User: The target is a cupin type-2 domain-containing protein from Bacillota, possibly just one domain of it. Where does this nanobody sit on it?

Target: MAASVVGKLNAQYAKFFIGDSYLEPLSKKVGLANVTFKPGTRNNWHIHHAKENGGQLLICIGGQGIYKEWGKPAILLKKGMVIEIPANVKHYHGATKDSYFAHLAMEIPGTEPSNEWLEEVNDEAYLKDNEEILKEE

Starting nanobody: EVQLVESGGGLVQPGGSLRLSCAASGYISSFNMVGWYRQAPGKGREFVAAITSGGIANYADSVKGRFTISRDNSKNTVYLQMNSLRAEDTAVYYCAAQKYQYGAYGYWGQGTQVTVSS

In silico complex, binder last:
């Protein structure tokens, strides 16, 4: 596994992130990439749409991250964790405020898939999520 | 089996404009992202601009405010409008398509030369 491959500044997705992230695609045949977030960096709320199946698999490889589905508590992500993000669910993920975060992202095959990027995760909400997950040590 | 064909390159004076086209043999709406990369002599390929299937564009800092990417799904084509061209924009411009979010750009055109010189 190419856990140390940070890649290049993620300019092609920059509008969908707050903060700097880095992207290294790992395959031309499978939607698989390494995504690395600087501390405080997170993506916008978004949805992986699919008629059947679909979603995204996150394999956490370093640092500390946040994963949150809309309307549910945030989850602290650590190396070795695997998160199966369901299709058609509004969610976000990224680094915690004081740590980098790195994960592999793999598209889960589905029918009629599409990706919808939504609003930014504002600082107030993001910091509240950080407070909640970091209290649970 | 998607093929991408660029057109619209050429020689232009500094400050001038060009519009690049990328025609696809398959449906561009089926790709997560379609975009443009460029390569100057002796340098690696660098990101220029990309547009999502939903029409949201991202740009490299070096071209923001000067270049505009757009798509026309009915013509199966993506465009790059390049204004206020500079000598530094001289490069071969490649259209590229990414099937999966964050995945590698697995489909590339043959490139079109853009030369900016006085």
């Amino acid at each position: 596994m190419a856990a140390s491959v940070v890649g290049k500044l993620n300019a092609q997705y920059a509008k969908f992130f707050i903060g700097d992230s880095y992207l290294e695609p790992l395959s031309k045949k499978v939607g698989l990439a390494n995504v690395t977030f600087k501390p405080g960096t997170r993506n916008n709320w978004h949805i992986h749409h699919a008629k059947e199946n679909g979603g995204q698999l996150l394999i956490c490889i370093g640092g500390q991250g946040i994963y949150k589905e809309w309307g549910k508590p945030a989850i602290l992500l650590k190396k070795g964790m695997v998160i199966e993000i369901p299709a058609n669910v509004k969610h976000y993920h990224g680094a915690t405020k004081d740590s980098y975060f790195a994960h592999l992202a793999m598209e889960i095959p589905g029918t009629e898939p599409s990706n919808e990027w939504l609003e930014e995760v504002n600082d107030e909400a993001y910091l509240k999520d950080n407070e909640e997950i970091l209290k649970e040590e | 089996e998607v093929q991408l064909v660029e057109s619209g390159g050429g020689l232009v004076q500094p400050g001038g404009s060009l519009r690049l086209s990328c025609a696809a043999s398959g449906y561009i709406s089926s790709f997560n992202m379609v975009g443009w990369y460029r390569q100057a002599p002796g340098k690696g390929r660098e990101f220029v601009a990309a547009i999502t299937s939903g029409g949201i564009a991202n740009y490299a800092d070096s071209v923001k405010g000067r270049f505009t990417i757009s798509r026309d799904n009915s013509k199966n084509t993506v465009y790059l409008q390049m204004n206020s061209l500079r000598a530094e924009d001289t490069a071969v411009y490649y259209c590229a398509a990414q099937k999966y979010q964050y995945g590698a750009y697995g489909y590339w055109g043959q490139g079109t030369q853009v030369t900016v010189s006085s």

Expert: The site includes the target's loops at Ala11 to Phe17 and Ser27 to Gly31, and strand residues such as Glu107 and Ser114 to Trp117. Numbering is sequential along each chain, not an antibody scheme. All structures and binding effects here are computed, not measured.

User: Is the nanobody's Ile56Thr mutant predicted to improve on the starting design?

Expert: No, it is a large step backward. Ile56 in CDR2 rests against target Lys15 and Phe16, and with threonine no reliable pose emerges. The smaller, more polar side chain probably covers that patch poorly.

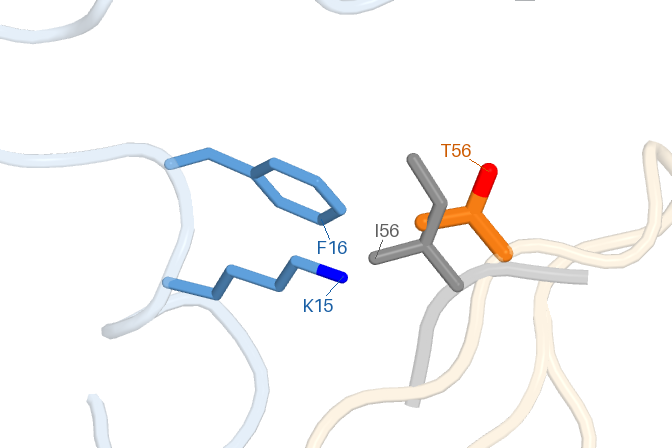
Ile56Thr, with the old side chain in gray, the new one in orange, and target Lys15 and Phe16 in blue. Dashes in these pictures mark polar contacts in a single prediction; only those that persist from model to model count as bonds in the text.

User: Is Gly103Arg predicted to bind more weakly or more strongly?

Expert: More weakly, by prediction. Gly103 in CDR3 only grazes target Pro25. Arginine meets target Gly31 and forms a salt bridge with Glu107, but binder Tyr100 loses target Val30 and Gly31, suggesting that arginine displaces a useful neighbor.

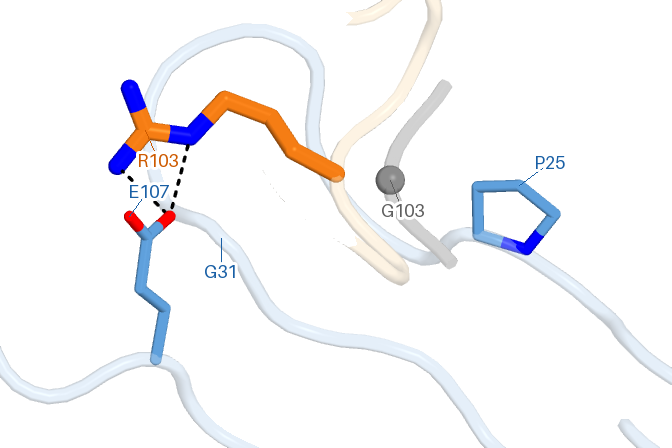
Gly103Arg with target Pro25, Gly31 and Glu107.

User: Does Asn58Gly weaken or strengthen predicted binding?

Expert: It sharply weakens predicted binding. Asn58 in CDR2 hydrogen-bonds to the target backbone at Gln12, Ala14 and Lys15. Glycine has no side-chain amide to offer, which may explain why the mutant finds no convincing placement.

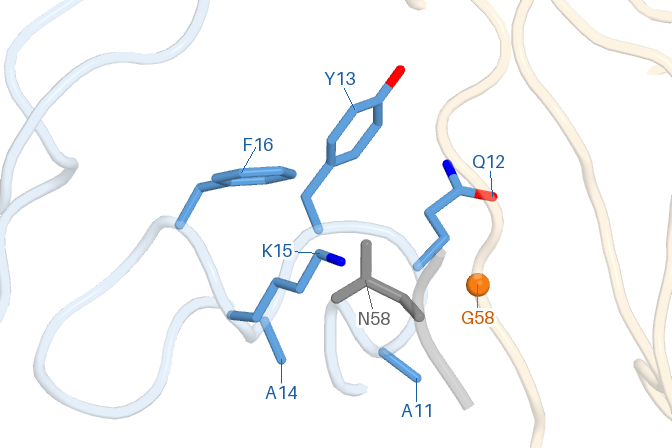
Asn58Gly with target Ala11 through Phe16.

User: Would Ala57Lys make the binder better?

Expert: Probably not; it looks far worse. Ala57 in CDR2 bonds through its backbone to target Lys15, and with lysine the pose becomes uncertain. Lysine could make the same bond, so the contacts don't explain this.

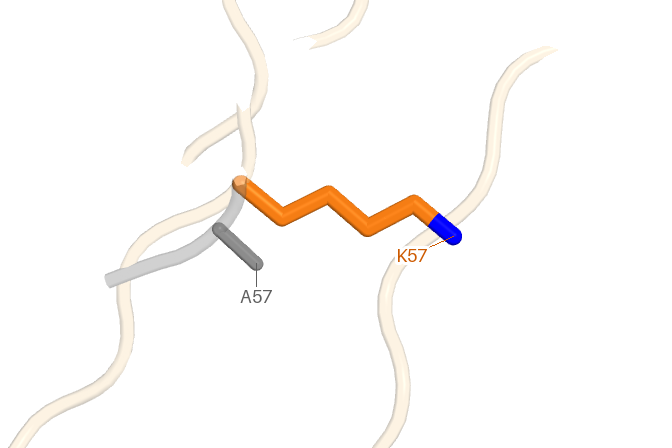
Ala57Lys, with no target residue close enough to draw.

User: What happens to binding with Gln98Tyr?

Expert: It is predicted to fall steeply. Gln98 in CDR3 hydrogen-bonds to target Tyr13, whereas the mutant has no dependable pose. A bulky ring may not fit there.

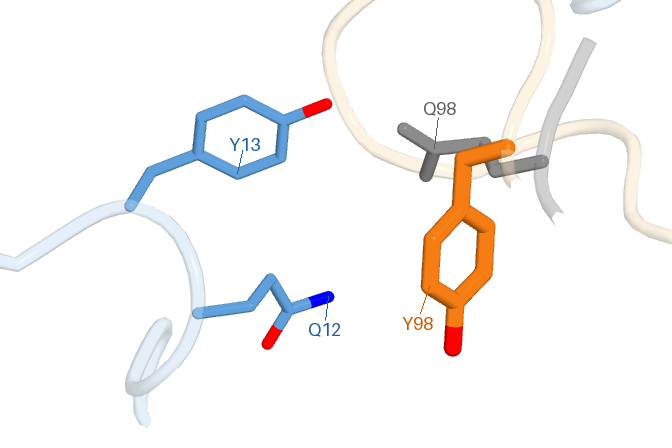
Gln98Tyr with target Gln12 and Tyr13.

User: Is Met33Leu predicted to be an improvement?

Expert: No, it is roughly equal. Met33 in CDR1 lies against target Tyr13, and leucine keeps that contact while adding Gln12. Either hydrophobic side chain seems adequate. The starting sequence remains the best design so far.

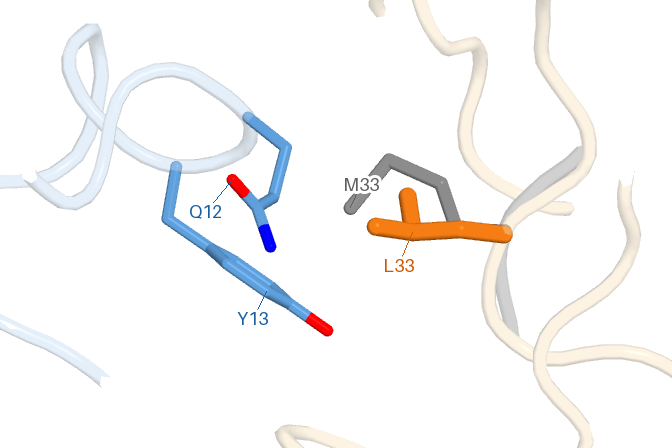
Met33Leu with target Gln12 and Tyr13.

User: Is Tyr105Gly expected to bind more weakly or more strongly?

Expert: More strongly, by prediction, so it is carried forward. Tyr105 in CDR3 hydrogen-bonds to target Gln12; glycine instead makes a backbone-to-backbone bond with target Ser27. Binder Gln98, Tyr100 and Gln101 gain bonds to target Gln12, the Lys29 backbone and Gln56, respectively, although binder Asn32 loses its bond to target Asn115. Removing the ring apparently lets the loop settle differently.

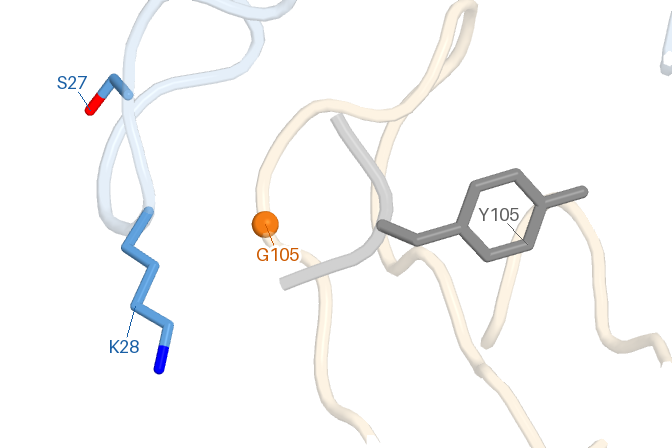
Tyr105Gly with target Ser27 and Lys28, the old binder laid onto the new pose.

User: Does adding Tyr100Ser weaken or strengthen modelled binding?

Expert: It is expected to weaken it greatly. Tyr100 in CDR3 lies against target Val30, Gly31 and Glu107 and bonds to the Lys29 backbone. Serine is probably too small to span that surface, and no trustworthy pose remains.

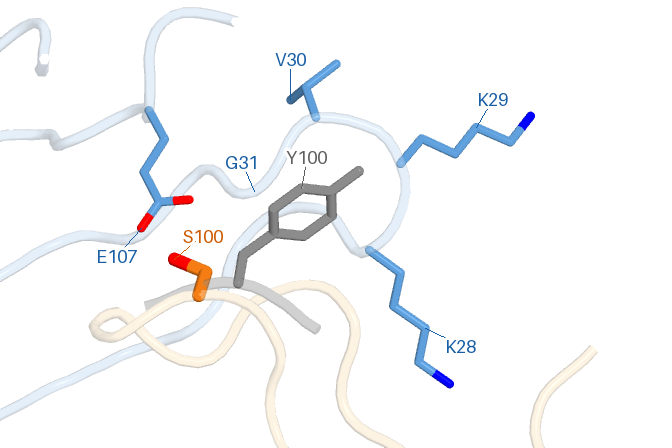
Tyr100Ser with target Lys28 through Gly31 and Glu107.

User: Would Gly105Ser make the binder better?

Expert: Probably not; it looks much worse. Serine merely brushes target Lys28, and the backbone bond to Ser27 disappears, as do the bonds that binder Tyr100 and Gln101 gain with glycine. Even a small side chain seems to disturb that arrangement.

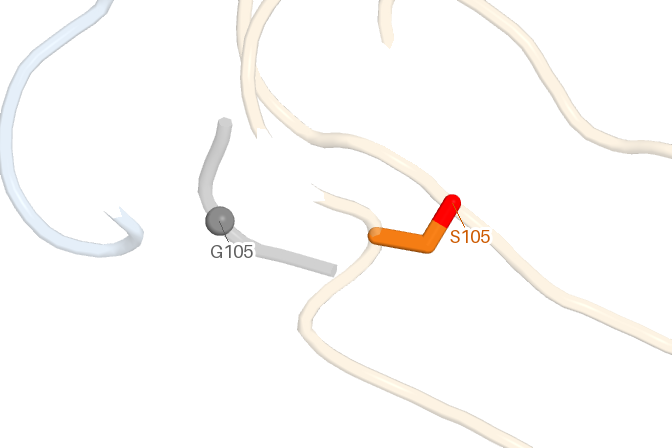
Gly105Ser, the old binder laid onto the new pose, with no target residue close enough to draw.

User: What happens to binding with Gly54Arg?

Expert: It is predicted to rise, and the substitution joins Tyr105Gly. Gly54 in CDR2 has no lasting target contact, while arginine hydrogen-bonds to target Ser114 and lies against Ser114 and Glu116. Its length and positive charge plausibly suit this acidic spot.

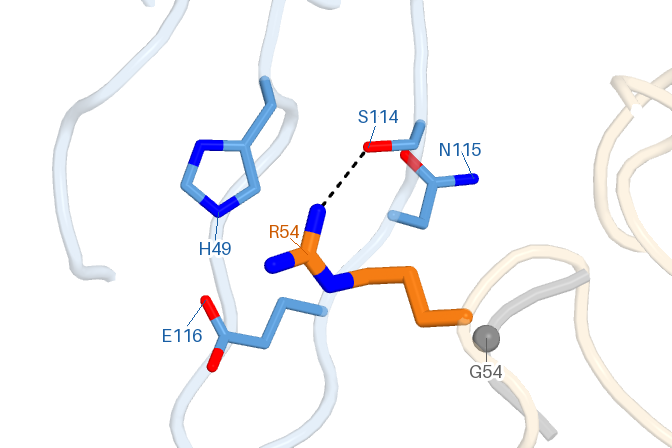
Gly54Arg with target His49, Ser114, Asn115 and Glu116.

User: Is Gln101Leu predicted to improve on the best design so far?

Expert: Yes, and it is kept too. Gln101 in CDR3 touches target Tyr13 and bonds to Gln56. Leucine gives up that bond and nestles against target Tyr13 and Asn115. Binder Asn32 regains its bond to target Asn115, and binder Tyr102 reaches target Ala33. Nonpolar fit seems worth more here than the lost bond.

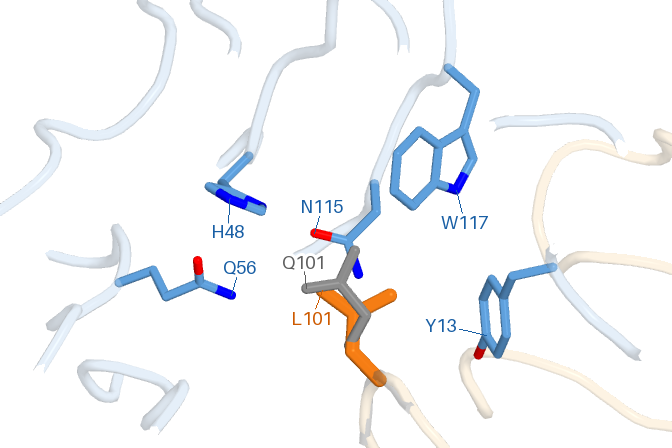
Gln101Leu with target Tyr13, His48, Gln56, Asn115 and Trp117.

User: Is Gln98Glu predicted to bind more weakly or more strongly?

Expert: Probably neither; the predictions are about equal, so glutamine stays. Glutamate bonds to target Tyr13 instead of Gln12, and the binder's framework Tyr37 also loses its bond to Gln12. The gains and losses may cancel.

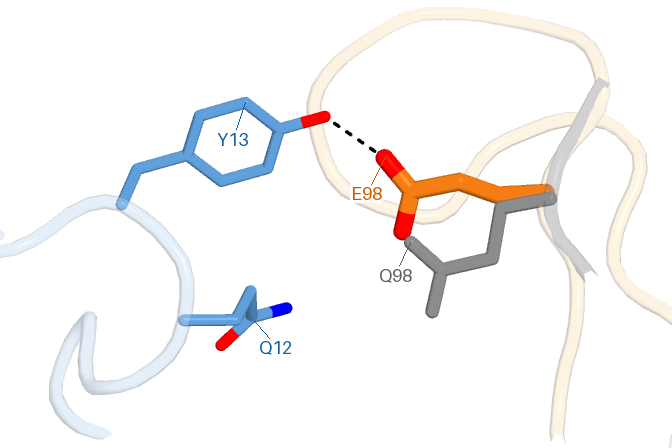
Gln98Glu with target Gln12 and Tyr13.

User: Is Leu101Asn expected to weaken or strengthen binding?

Expert: It weakens modelled binding. Asparagine trades leucine's packing against target Tyr13 and Asn115 for a hydrogen bond to Tyr13, and binder Tyr102 loses target Ala33. As the two side chains are similar in size, polarity is the likely problem.

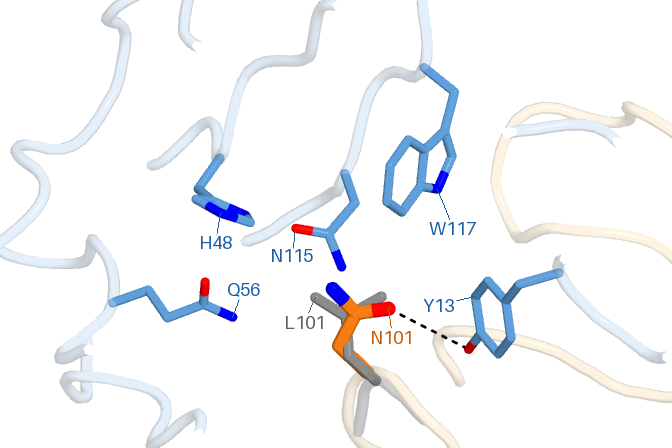
Leu101Asn with target Tyr13, His48, Gln56, Asn115 and Trp117.

User: Would Asn32Tyr make the binder better?

Expert: Probably not; it looks worse. Asn32 in CDR1 links target Tyr13 and Asn115 by hydrogen bonds. Tyrosine instead bonds to target Glu107 and leans on Ser114 and Asn115. Perhaps through crowding, binder Arg54 loses its packing against target Ser114 and a salt bridge it otherwise makes with Glu116.

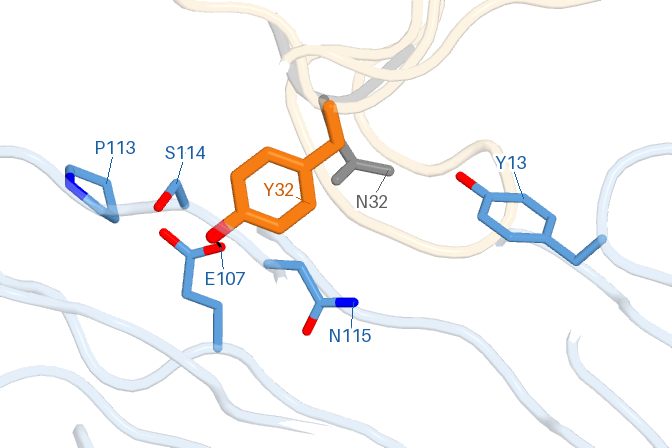
Asn32Tyr with target Tyr13, Glu107, Ser114 and Asn115.

User: What happens to binding with Gly105Gln?

Expert: It is expected to drop a long way. Glutamine bonds to target Gln12, as the original tyrosine does, but the backbone bond to target Ser27 goes. Binder Asn32 also loses its bond to target Asn115, and binder Arg54 its salt bridge, suggesting a shift across the interface.

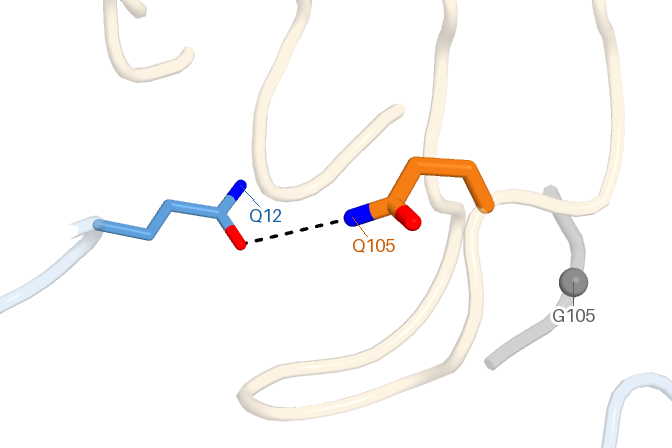
Gly105Gln with target Gln12, the old binder laid onto the new pose.

User: Is Leu101Arg predicted to be an improvement?

Expert: No, it is a major step backward. Arginine bonds to target His48 and touches Gln56 and Asn115, but lacks leucine's contact with Tyr13, and binder Arg54 loses its salt bridge. A long, charged side chain may be costly to accommodate here.

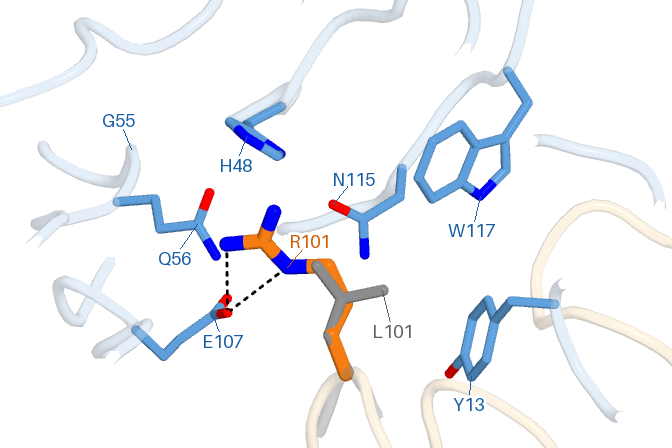
Leu101Arg with target Tyr13, His48, Gln56 and Asn115.

User: Which design is best overall?

Expert: Gly54Arg/Gln101Leu/Tyr105Gly, which is predicted to bind far better than the start and has a confidently modelled interface.

Its sequence: EVQLVESGGGLVQPGGSLRLSCAASGYISSFNMVGWYRQAPGKGREFVAAITSRGIANYADSVKGRFTISRDNSKNTVYLQMNSLRAEDTAVYYCAAQKYLYGAGGYWGQGTQVTVSS

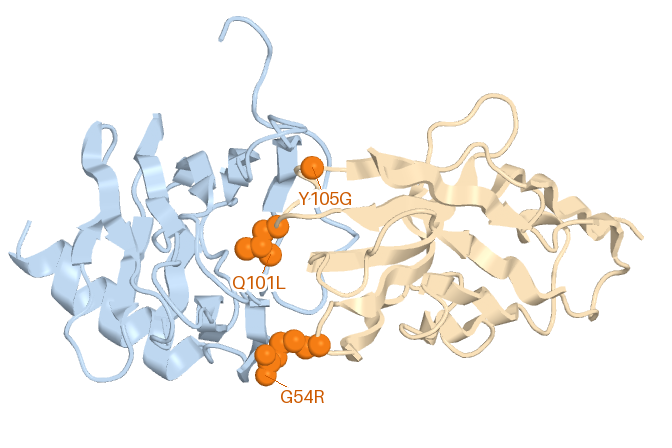
The whole complex, with the target in pale blue, the binder in pale orange and Gly54Arg/Gln101Leu/Tyr105Gly as orange spheres.

User: What does this target want from a binder?

Expert: The predictions favor a hold on both target loops. In CDR2, hydrophobic Ile56 covers target Phe16, and the amide of binder Asn58 engages the nearby target backbone. In CDR3, aromatic Tyr100 covers target Val30 and Gly31, while glycine at 105 allows a backbone bond to target Ser27.

Around target Tyr13, they favor a binder with nonpolar leucine at 101, a small hydrogen-bonding asparagine at 32, methionine or leucine at 33, and glutamine or glutamate at 98. Binder Tyr102 makes broad contact there too, though no mutant tests it. Arginine at 54 extends the interface to target Ser114 and Glu116.

They argue against shrinking binder positions 56, 58 or 100, adding a side chain at 105, or making 101 polar or charged, and against tyrosine at 32 or 98, lysine at 57 and arginine at 103. A new hydrogen bond or salt bridge has to be weighed against the contacts it displaces.